# Substitutions in a minibinder against a pyridoxamine 5'-phosphate oxidase domain protein

A lone tryptophan, set in a loop, was the most distinctive residue of the binding site. The target was a pyridoxamine 5'-phosphate oxidase N-terminal domain-containing protein from the Terrabacteria group, and the binder was a 68-residue miniprotein. All structures and changes in binding described here were computed, and none was measured.

Target sequence: MTVPDESTPFGAQVARRLADEHVIWLTTLGADGTPQPNPVWFLWQDSTFLIYTMPAAKRLAHLARNPRVALNFNSTDTGGEVAVFTGTARVGEPVSAETVADYVRKYTQGFVDIKMTEDEFFQTYSTPIHITPDRLRGF

Starting binder sequence: GETLAEYFNKNPDKLFAIVDNPAIFAEALKVYDEHGPDGVREQFAHEYTPDVVAFTIELIRERERMHS

Folding the sequences together gives this model.
């Protein structure tokens, strides 16, 4: 089953958000099982989320223990525009030069915002995380 | 100088959600630009200890100097 299903109005809208929005919430499970949501940069491509993190980030230990994750966009103030994914993370798989170029295109302003060159960004946030969703729910 | 990756490889206990999360780091930099270091202290104090916030402010100052 394709996630999102773009043949529906909901799925089509979610596909636009995946392309256009710069931040999504990623929830991983801490050592004691506590859900740990954080806002993250991401690229959606080939039915996969791509997230870069530092090699020493605690998030990687969370994923080594349990690769199951949730992702969600912000809702409206009144709880509308809900989109929540569940899926499985894979850490460290190589990213093609074409996909890296697409990530750079999306975050050119983001690199400026954090006072980093493209090279410094990838030397710092050098560990890719790939997340394949298995469910999407919302309205 | 020393890259952030080199620093945190030597000092993994210093890595904090602000710096290891570029979305949150971008927000901290925006607050610093608009409201200075006191703005960063005030906005992040609920979630982060004074030591984490102080480190973030010093890192921002270093990045500001290096960004020219």
């Amino acid at each position: 089953m394709t996630v999102p299903d773009e043949s529906t109005p909901f799925g089509a809208q979610v596909a636009r958000r995946l392309a256009d929005e710069h931040v999504i919430w990623l929830t991983t499970l801490g050592a004691d099982g506590t859900p740990q949501p954080n806002p993250v940069w991401f690229l959606w491509q080939d039915s996969t989320f791509l997230i870069y993190t530092m090699p020493a980030a605690k998030r990687l230990a969370h994923l080594a223990r349990n690769p199951r994750v949730a992702l969600n966009f912000n809702s409206t103030d009144t709880g509308g525009e809900v989109a929540v994914f569940t899926g499985t993370a894979r850490v460290g798989e190589p990213v093609s030069a074409e996909t890296v170029a697409d990530y750079v295109r999306k975050y050119t302003q983001g690199f400026v915002d954090i006072k980093m060159t493209e090279d410094e960004f990838f030397q710092t946030y050098s560990t890719p995380i790939h997340i394949t969703p298995d469910r999407l729910r919302g309205f | 100088g020393e890259t952030l990756a080199e620093y945190f490889n030597k000092n993994p206990d210093k890595l904090f959600a602000i710096v290891d999360n570029p979305a949150i780091f971008a927000e901290a930099l925006k607050v610093y630009d608009e409201h200075g270091p006191d703005g960063v202290r005030e906005q992040f104090a609920h979630e982060y200890t004074p030591d984490v916030v102080a480190f973030t402010i010093e890192l921002i100052r270093e990045r500001e100097r290096m960004h020219s």

In the starting model, that tryptophan, W41, joined target F121 and Y125 around binder P22, at the beginning of helix 2. The preceding binder loop ran past target M54, A56 and A57, while helices 2 and 4 met the target helix bearing I114 and K115. Each mutant was made from the best design so far, called the parent sequence, and compared with it.

## V19L and D20F

In the binder loop, V19 made a backbone hydrogen bond to target Y125, and D20 lay against target M54 and A57. With leucine and phenylalanine in their places, the mutant was predicted to bind worse and was set aside. L19 kept the hydrogen bond and F20 additionally reached target A56, so the contacts did not explain the decline.

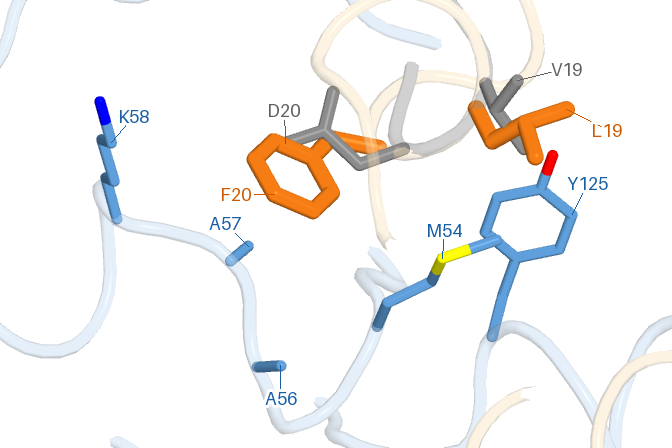
D20F and V19L near target M54, A56, A57 and Y125, with old side chains in gray, new ones in orange and target residues in blue. These views use one predicted model apiece and draw its polar contacts as dashes; the description keeps to bonds found in a majority of the models.

## A23Q and R63Y

Binder A23, in helix 2, touched target V40. R63, in helix 4, lay along target K115, hydrogen-bonded to its backbone and formed a salt bridge with target E120. The predicted effect of substituting both was strongly negative, and the parent sequence stood. The mutant could not be placed reliably on the target. Glutamine may have been too large for the alanine's space, although its effect was not isolated.

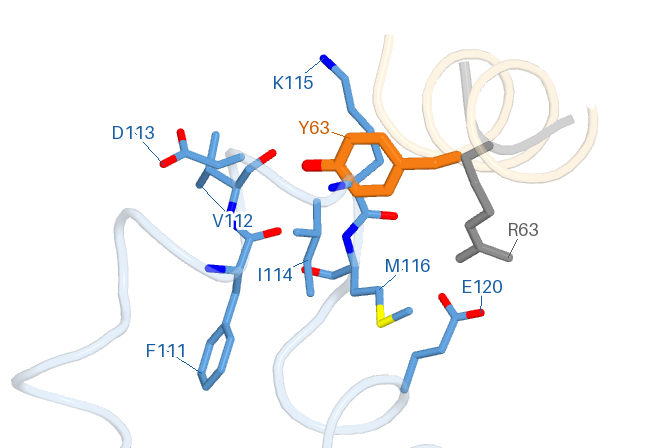
R63Y, with the mutant laid onto the parent's pose, near target I114, K115, M116 and E120.

## N21I and P22G

The binder's loop residue N21 hydrogen-bonded to the backbone of target P39, and P22 sat among target W41, F121 and Y125. The isoleucine and glycine mutant was predicted to bind far worse and was dropped. Its position on the target was uncertain. Isoleucine has no side-chain hydrogen-bonding group, and glycine offers no ring to the aromatic cluster, so either could have contributed.

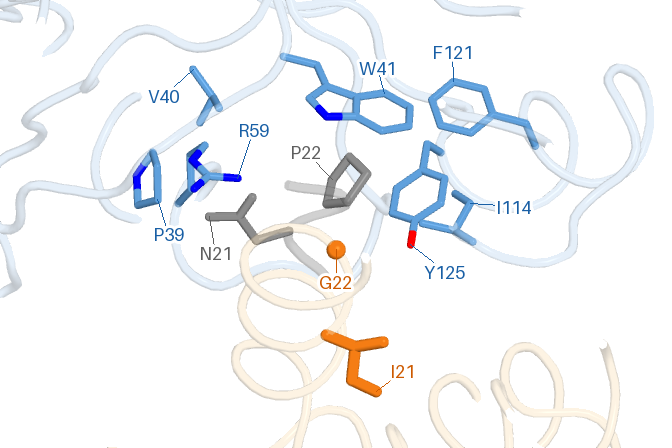
N21I and P22G, superimposed on the parent's pose, with target P39, W41, F121 and Y125.

## L15H and I24M

L15, in the binder loop, contacted target M54 and A56, while I24, in helix 2, rested on target P39. Changing them to histidine and methionine left predicted binding about the same, and the parent sequence was retained. H15 lay against target K58 instead, M24 stayed on P39, and binder F25 gained contact with target M116. Both positions appeared to allow some variation.

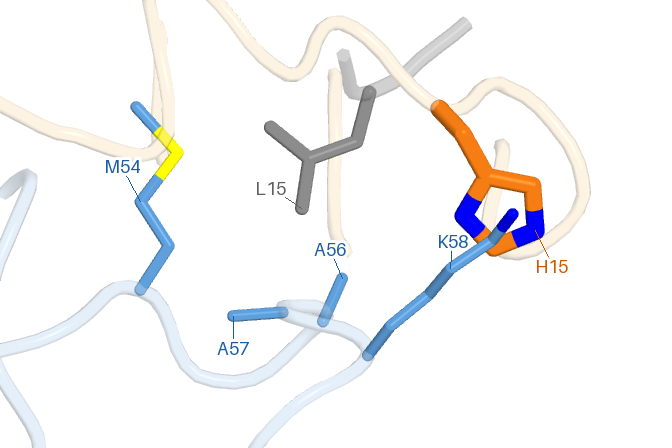
L15H beside target M54, A56, A57 and K58.

## I24Y and R63E

Tyrosine replaced binder I24, which touched target P39, and glutamate replaced R63, the partner of target K115 and E120. This mutant was predicted to bind far worse and was not kept. No dependable model of the complex emerged. Glutamate might have been repelled by target E120, or tyrosine might have crowded P39.

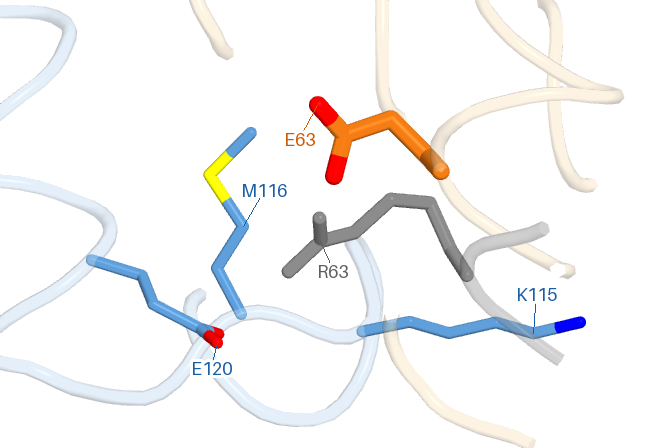
R63E with target K115, M116 and E120.

## A23Q and E64G

Glutamine again replaced binder A23 next to target V40, now together with glycine for E64, a helix 4 residue that only grazed target K115. The predicted effect was strongly negative, leaving the parent sequence in place. The binding arrangement was unresolved. A second large decline with A23Q suggested limited room there, though glycine could also have destabilized helix 4.

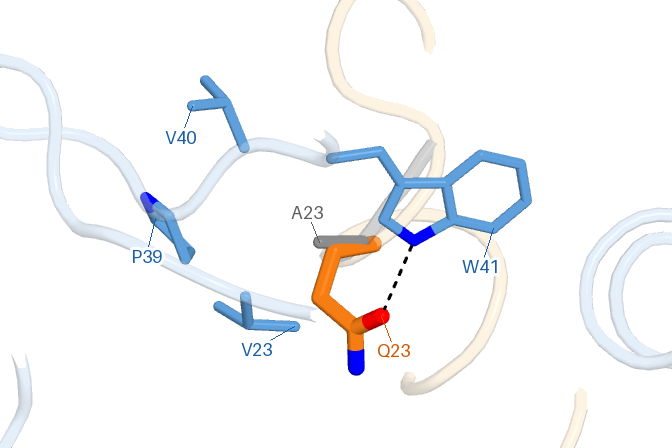
A23Q among target V23, P39, V40 and W41.

## N21S and A45K

Binder N21 bonded to the backbone of target P39, whereas A45, in helix 3, had no persistent contact with the target. The predicted effect of serine and lysine at these positions was roughly neutral, and neither was carried forward. S21 preserved the hydrogen bond, K45 remained off the interface, and binder D20 lost contact with target M54. A small polar side chain apparently sufficed at position 21.

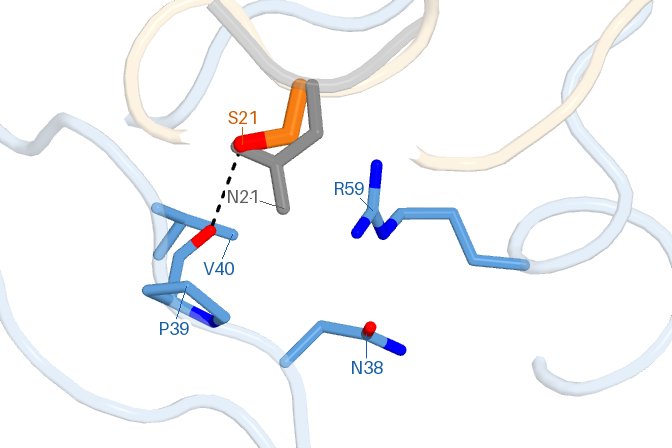
N21S near target N38, P39, V40 and R59.

## F8L and L29V

F8, in binder helix 1, touched target M54, and L29, in helix 2, lay against target I114 and K115. With both side chains made smaller, the mutant was predicted to bind far better and became the parent sequence.

L8 still touched M54, while V29 retained only K115. Elsewhere, binder F25 reached target M116, binder D33 formed a salt bridge with K115, and binder E64 settled against the same lysine. Binder L4 and L15 lost their contacts with target T124 and A56, respectively. Reduced bulk may have let the helices seat more closely around K115 and M116, but neither substitution could be credited alone.

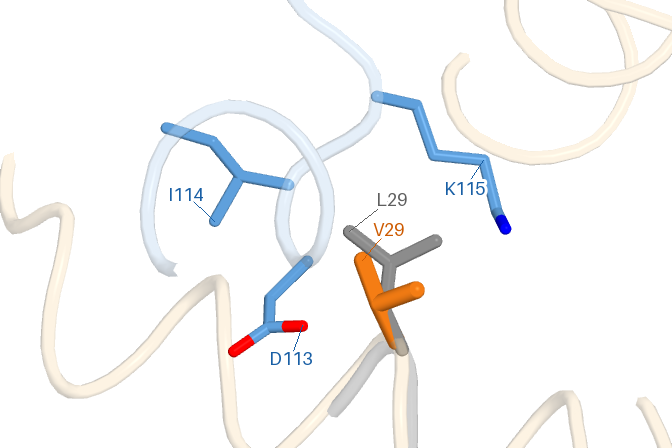
L29V beside target D113, I114 and K115.

## L4S and V29A

In the new parent sequence, L4 of helix 1 rested on target M116, and V29 on target K115. Substituting serine and alanine had a strongly negative predicted effect, so both were discarded. S4 made no lasting contact, A29 only brushed target D113, and binder F25 parted from M116. The loss of nonpolar surface over this part of the target was a likely cause.

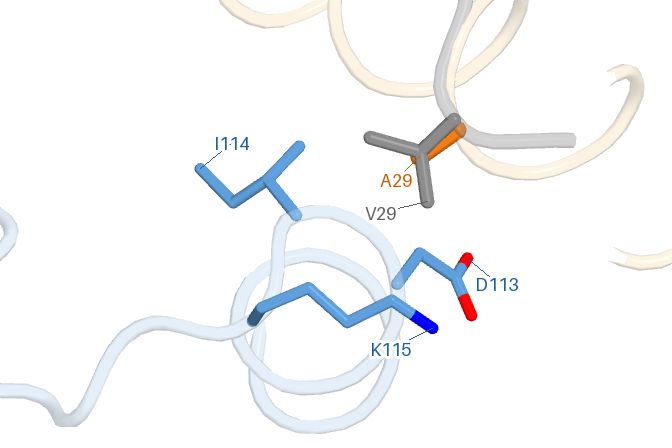
V29A beside target D113, I114 and K115.

## F25V and A26I

Within binder helix 2, F25 spanned target I114 and M116, and A26 lightly touched target W41 and I114. The mutant carrying valine and isoleucine there was predicted to bind far worse, and the parent sequence was unchanged.

V25 reached only I114. Although I26 engaged target W41, D113 and I114, and binder L15 gained contacts, binder N21 and R63 lost their hydrogen bonds to the target backbone and D20 left target M54. Moving bulk along the helix may have shifted the whole binder.

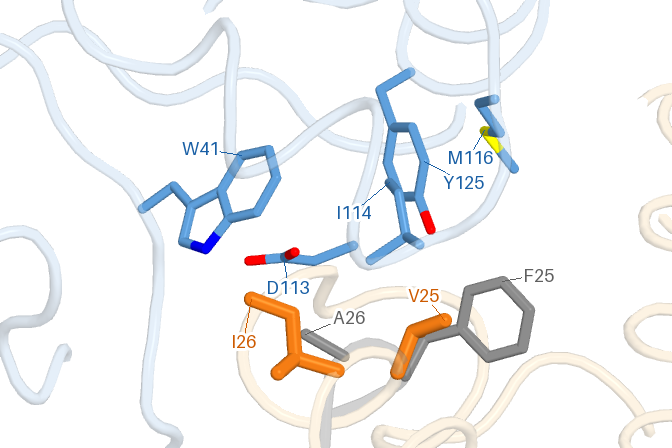
F25V and A26I with target W41, D113, I114 and M116.

## N21W and P22L

Tryptophan replaced binder N21, hydrogen-bonded to target P39, and leucine replaced P22, nestled against target W41, F121 and Y125. The predicted effect was large and negative, and the pair was not adopted. The complex could not be modelled with confidence. Plausibly, the larger side chains did not fit where the binder loop entered helix 2.

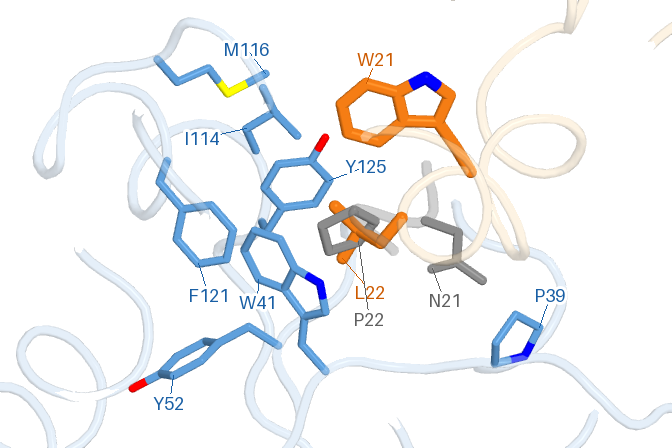
N21W and P22L, overlaid on the parent's pose, with target P39, W41, F121 and Y125.

## A5K and R63L

A5, in binder helix 1, made only glancing contact with target Q123 and T124, while R63 held the backbone and side chain of target K115 and paired with target E120. The lysine and leucine mutant was predicted to bind better and became the next parent sequence.

K5 scarcely reached Q123, whereas L63 lay against target K115 and M116. New hydrogen bonds joined binder H67 to target E120 and the backbone of binder D20 to target T53. These bonds and leucine's nonpolar contact may have outweighed the lost salt bridge, although a contribution from K5 could not be excluded.

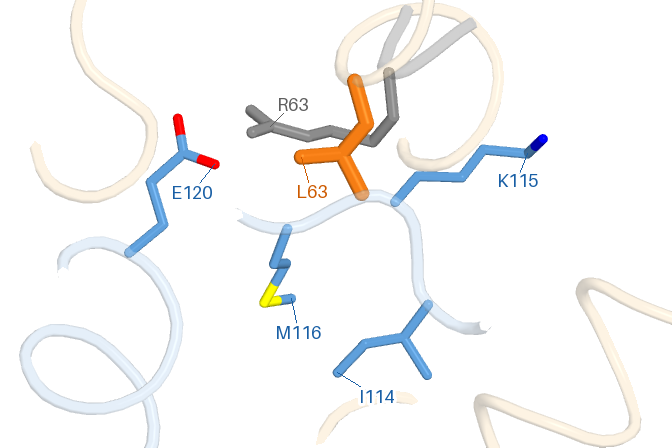
R63L near target I114, K115, M116 and E120.

## L4S and D20Y

Binder L4 now contacted target M116 and E120, and D20 combined its backbone bond to target T53 with contacts to M54 and A57. With serine and tyrosine substituted, the mutant was predicted to bind far worse and was set aside. S4 retained only E120, and Y20 added target A56 but lost the T53 bond. Binder K5 gained target Q123, while F25 lost M116. Uncovering M116, disturbing the loop, or both could have accounted for the result.

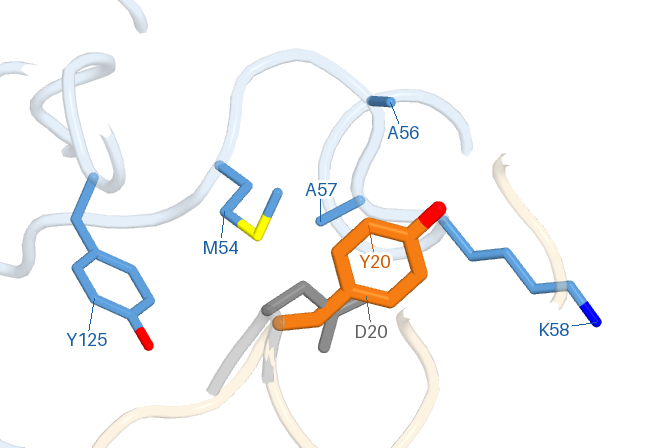
D20Y with target M54, A56, A57 and Y125.

## L4H and A23W

Histidine took the place of binder L4, against target M116 and E120, and tryptophan that of A23, against target P39 and V40. The predicted effect was strongly negative, and the parent sequence was kept.

H4 left M116, lay against target E120 and Q123, and hydrogen-bonded to target T124 and the E120 backbone. W23 touched target V23 and P39. Despite further new contacts, binder D20, I24 and F25 lost their links to target T53, P39 and M116, respectively. The polar gains may have been a poor exchange for covering M116, and tryptophan may have displaced helix 2.

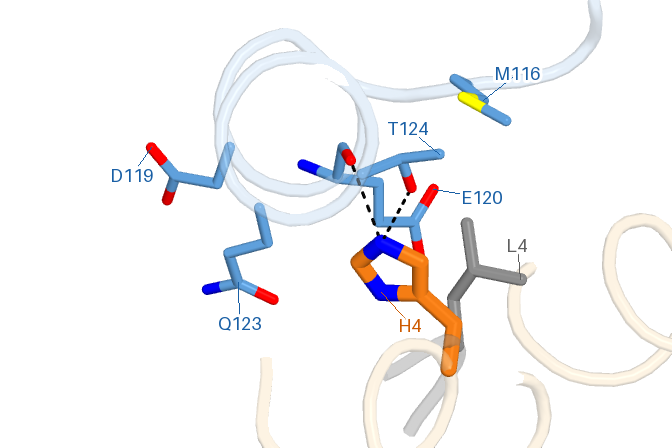
L4H among target M116, E120, Q123 and T124.

## V19D and I60V

Binder V19 bonded through its backbone to target Y125, and I60, in helix 4, touched target K115. Introducing aspartate and valine gave a mutant predicted to bind far worse, which was dropped. V60 kept its contact, but D19 lost the hydrogen bond and only skimmed target M54 and Y125, while binder D13 left target A56. A charge beside these largely nonpolar residues probably unsettled the loop.

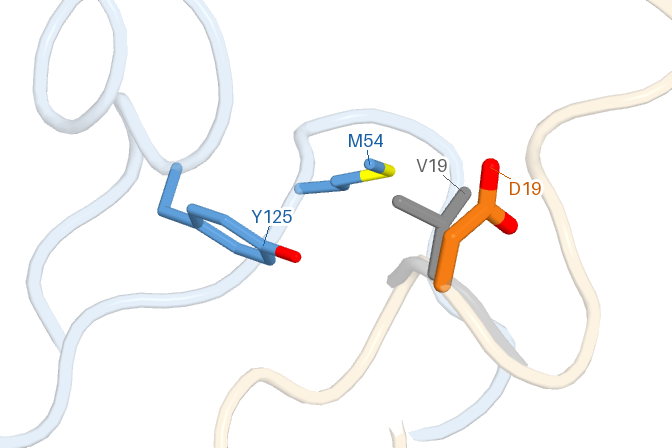
V19D near target M54 and Y125.

## N9A and V19P

Alanine replaced N9, a helix 1 residue without stable target contact, and proline replaced V19, the backbone partner of target Y125. The predicted effect was strongly negative, so the parent sequence remained. A9 stayed clear of the target, and P19 lost the hydrogen bond. Binder D13 and F16 also separated from target A56 and M54, respectively. Proline lacks an amide hydrogen and restricts the backbone, either of which could have disrupted the loop's fit.

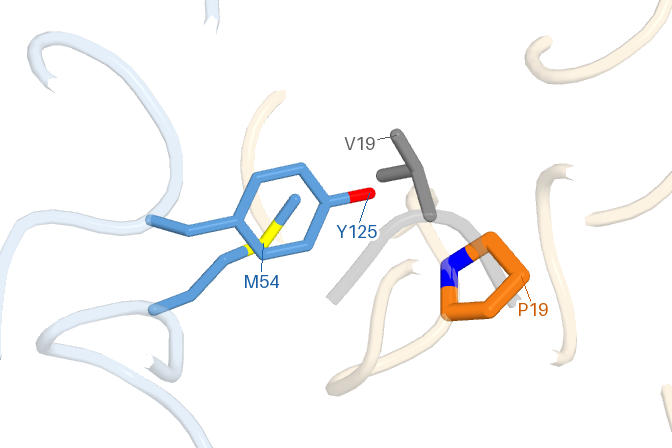
V19P near target M54 and Y125.

## N11V and F16L

Of these binder loop residues, N11 had no consistent target contact and F16 leaned on target M54. The mutant was predicted to bind about as well as the parent sequence and did not replace it. V11 stayed off the interface and L16 only grazed target M54 and A56, suggesting that the aromatic contact contributed little.

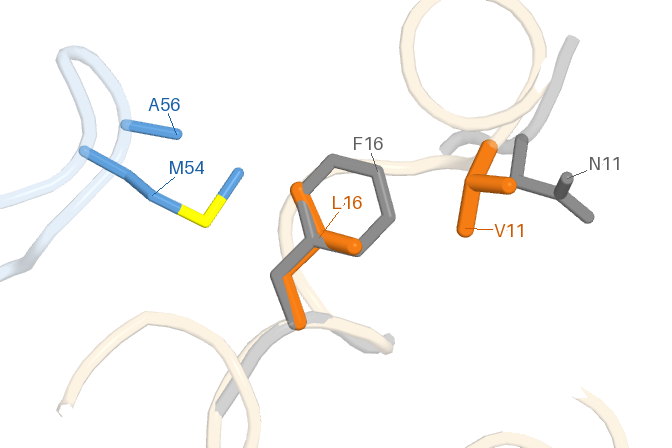
F16L and N11V with target M54 and A56.

## The final design and the preferences of the target

The best design carried A5K, F8L, L29V and R63L. It was predicted to bind far better than the starting sequence, and its interface was modelled with confidence.

Final binder sequence: GETLKEYLNKNPDKLFAIVDNPAIFAEAVKVYDEHGPDGVREQFAHEYTPDVVAFTIELIRELERMHS

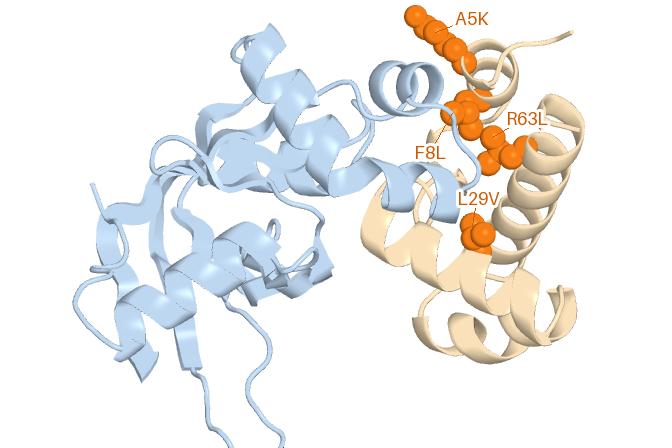
The whole final complex, with the target in pale blue, the binder in pale orange and side chains that differ from the start as orange spheres.

The predictions favored a compact fit across binder positions 19 to 23. This meant an aliphatic residue at 19 with its backbone bonded to target Y125, aspartate at 20, and asparagine or serine at 21 to reach the backbone of target P39. Proline at 22 met the aromatic cluster around target W41, followed by a small alanine at 23.

They also favored nonpolar cover for target I114, K115 and M116, supplied by binder L4, F25, V29, I60 and L63. Around it, binder D33 and E64 paired with the charge of K115, and H67 bonded to target E120. Binder positions 11, 15, 16 and 45 appeared more permissive, and 24 accepted methionine.

Because substitutions came in pairs, the cautions remain inferences. The predictions disfavored polar residues at 4, aspartate or proline at 19, aromatic rings at 20, added bulk at 21 to 23, and trimming position 25 to valine or 29 to alanine. Added contacts did not improve predicted binding when they came at the cost of the loop's hydrogen bonds or the cover over target M116.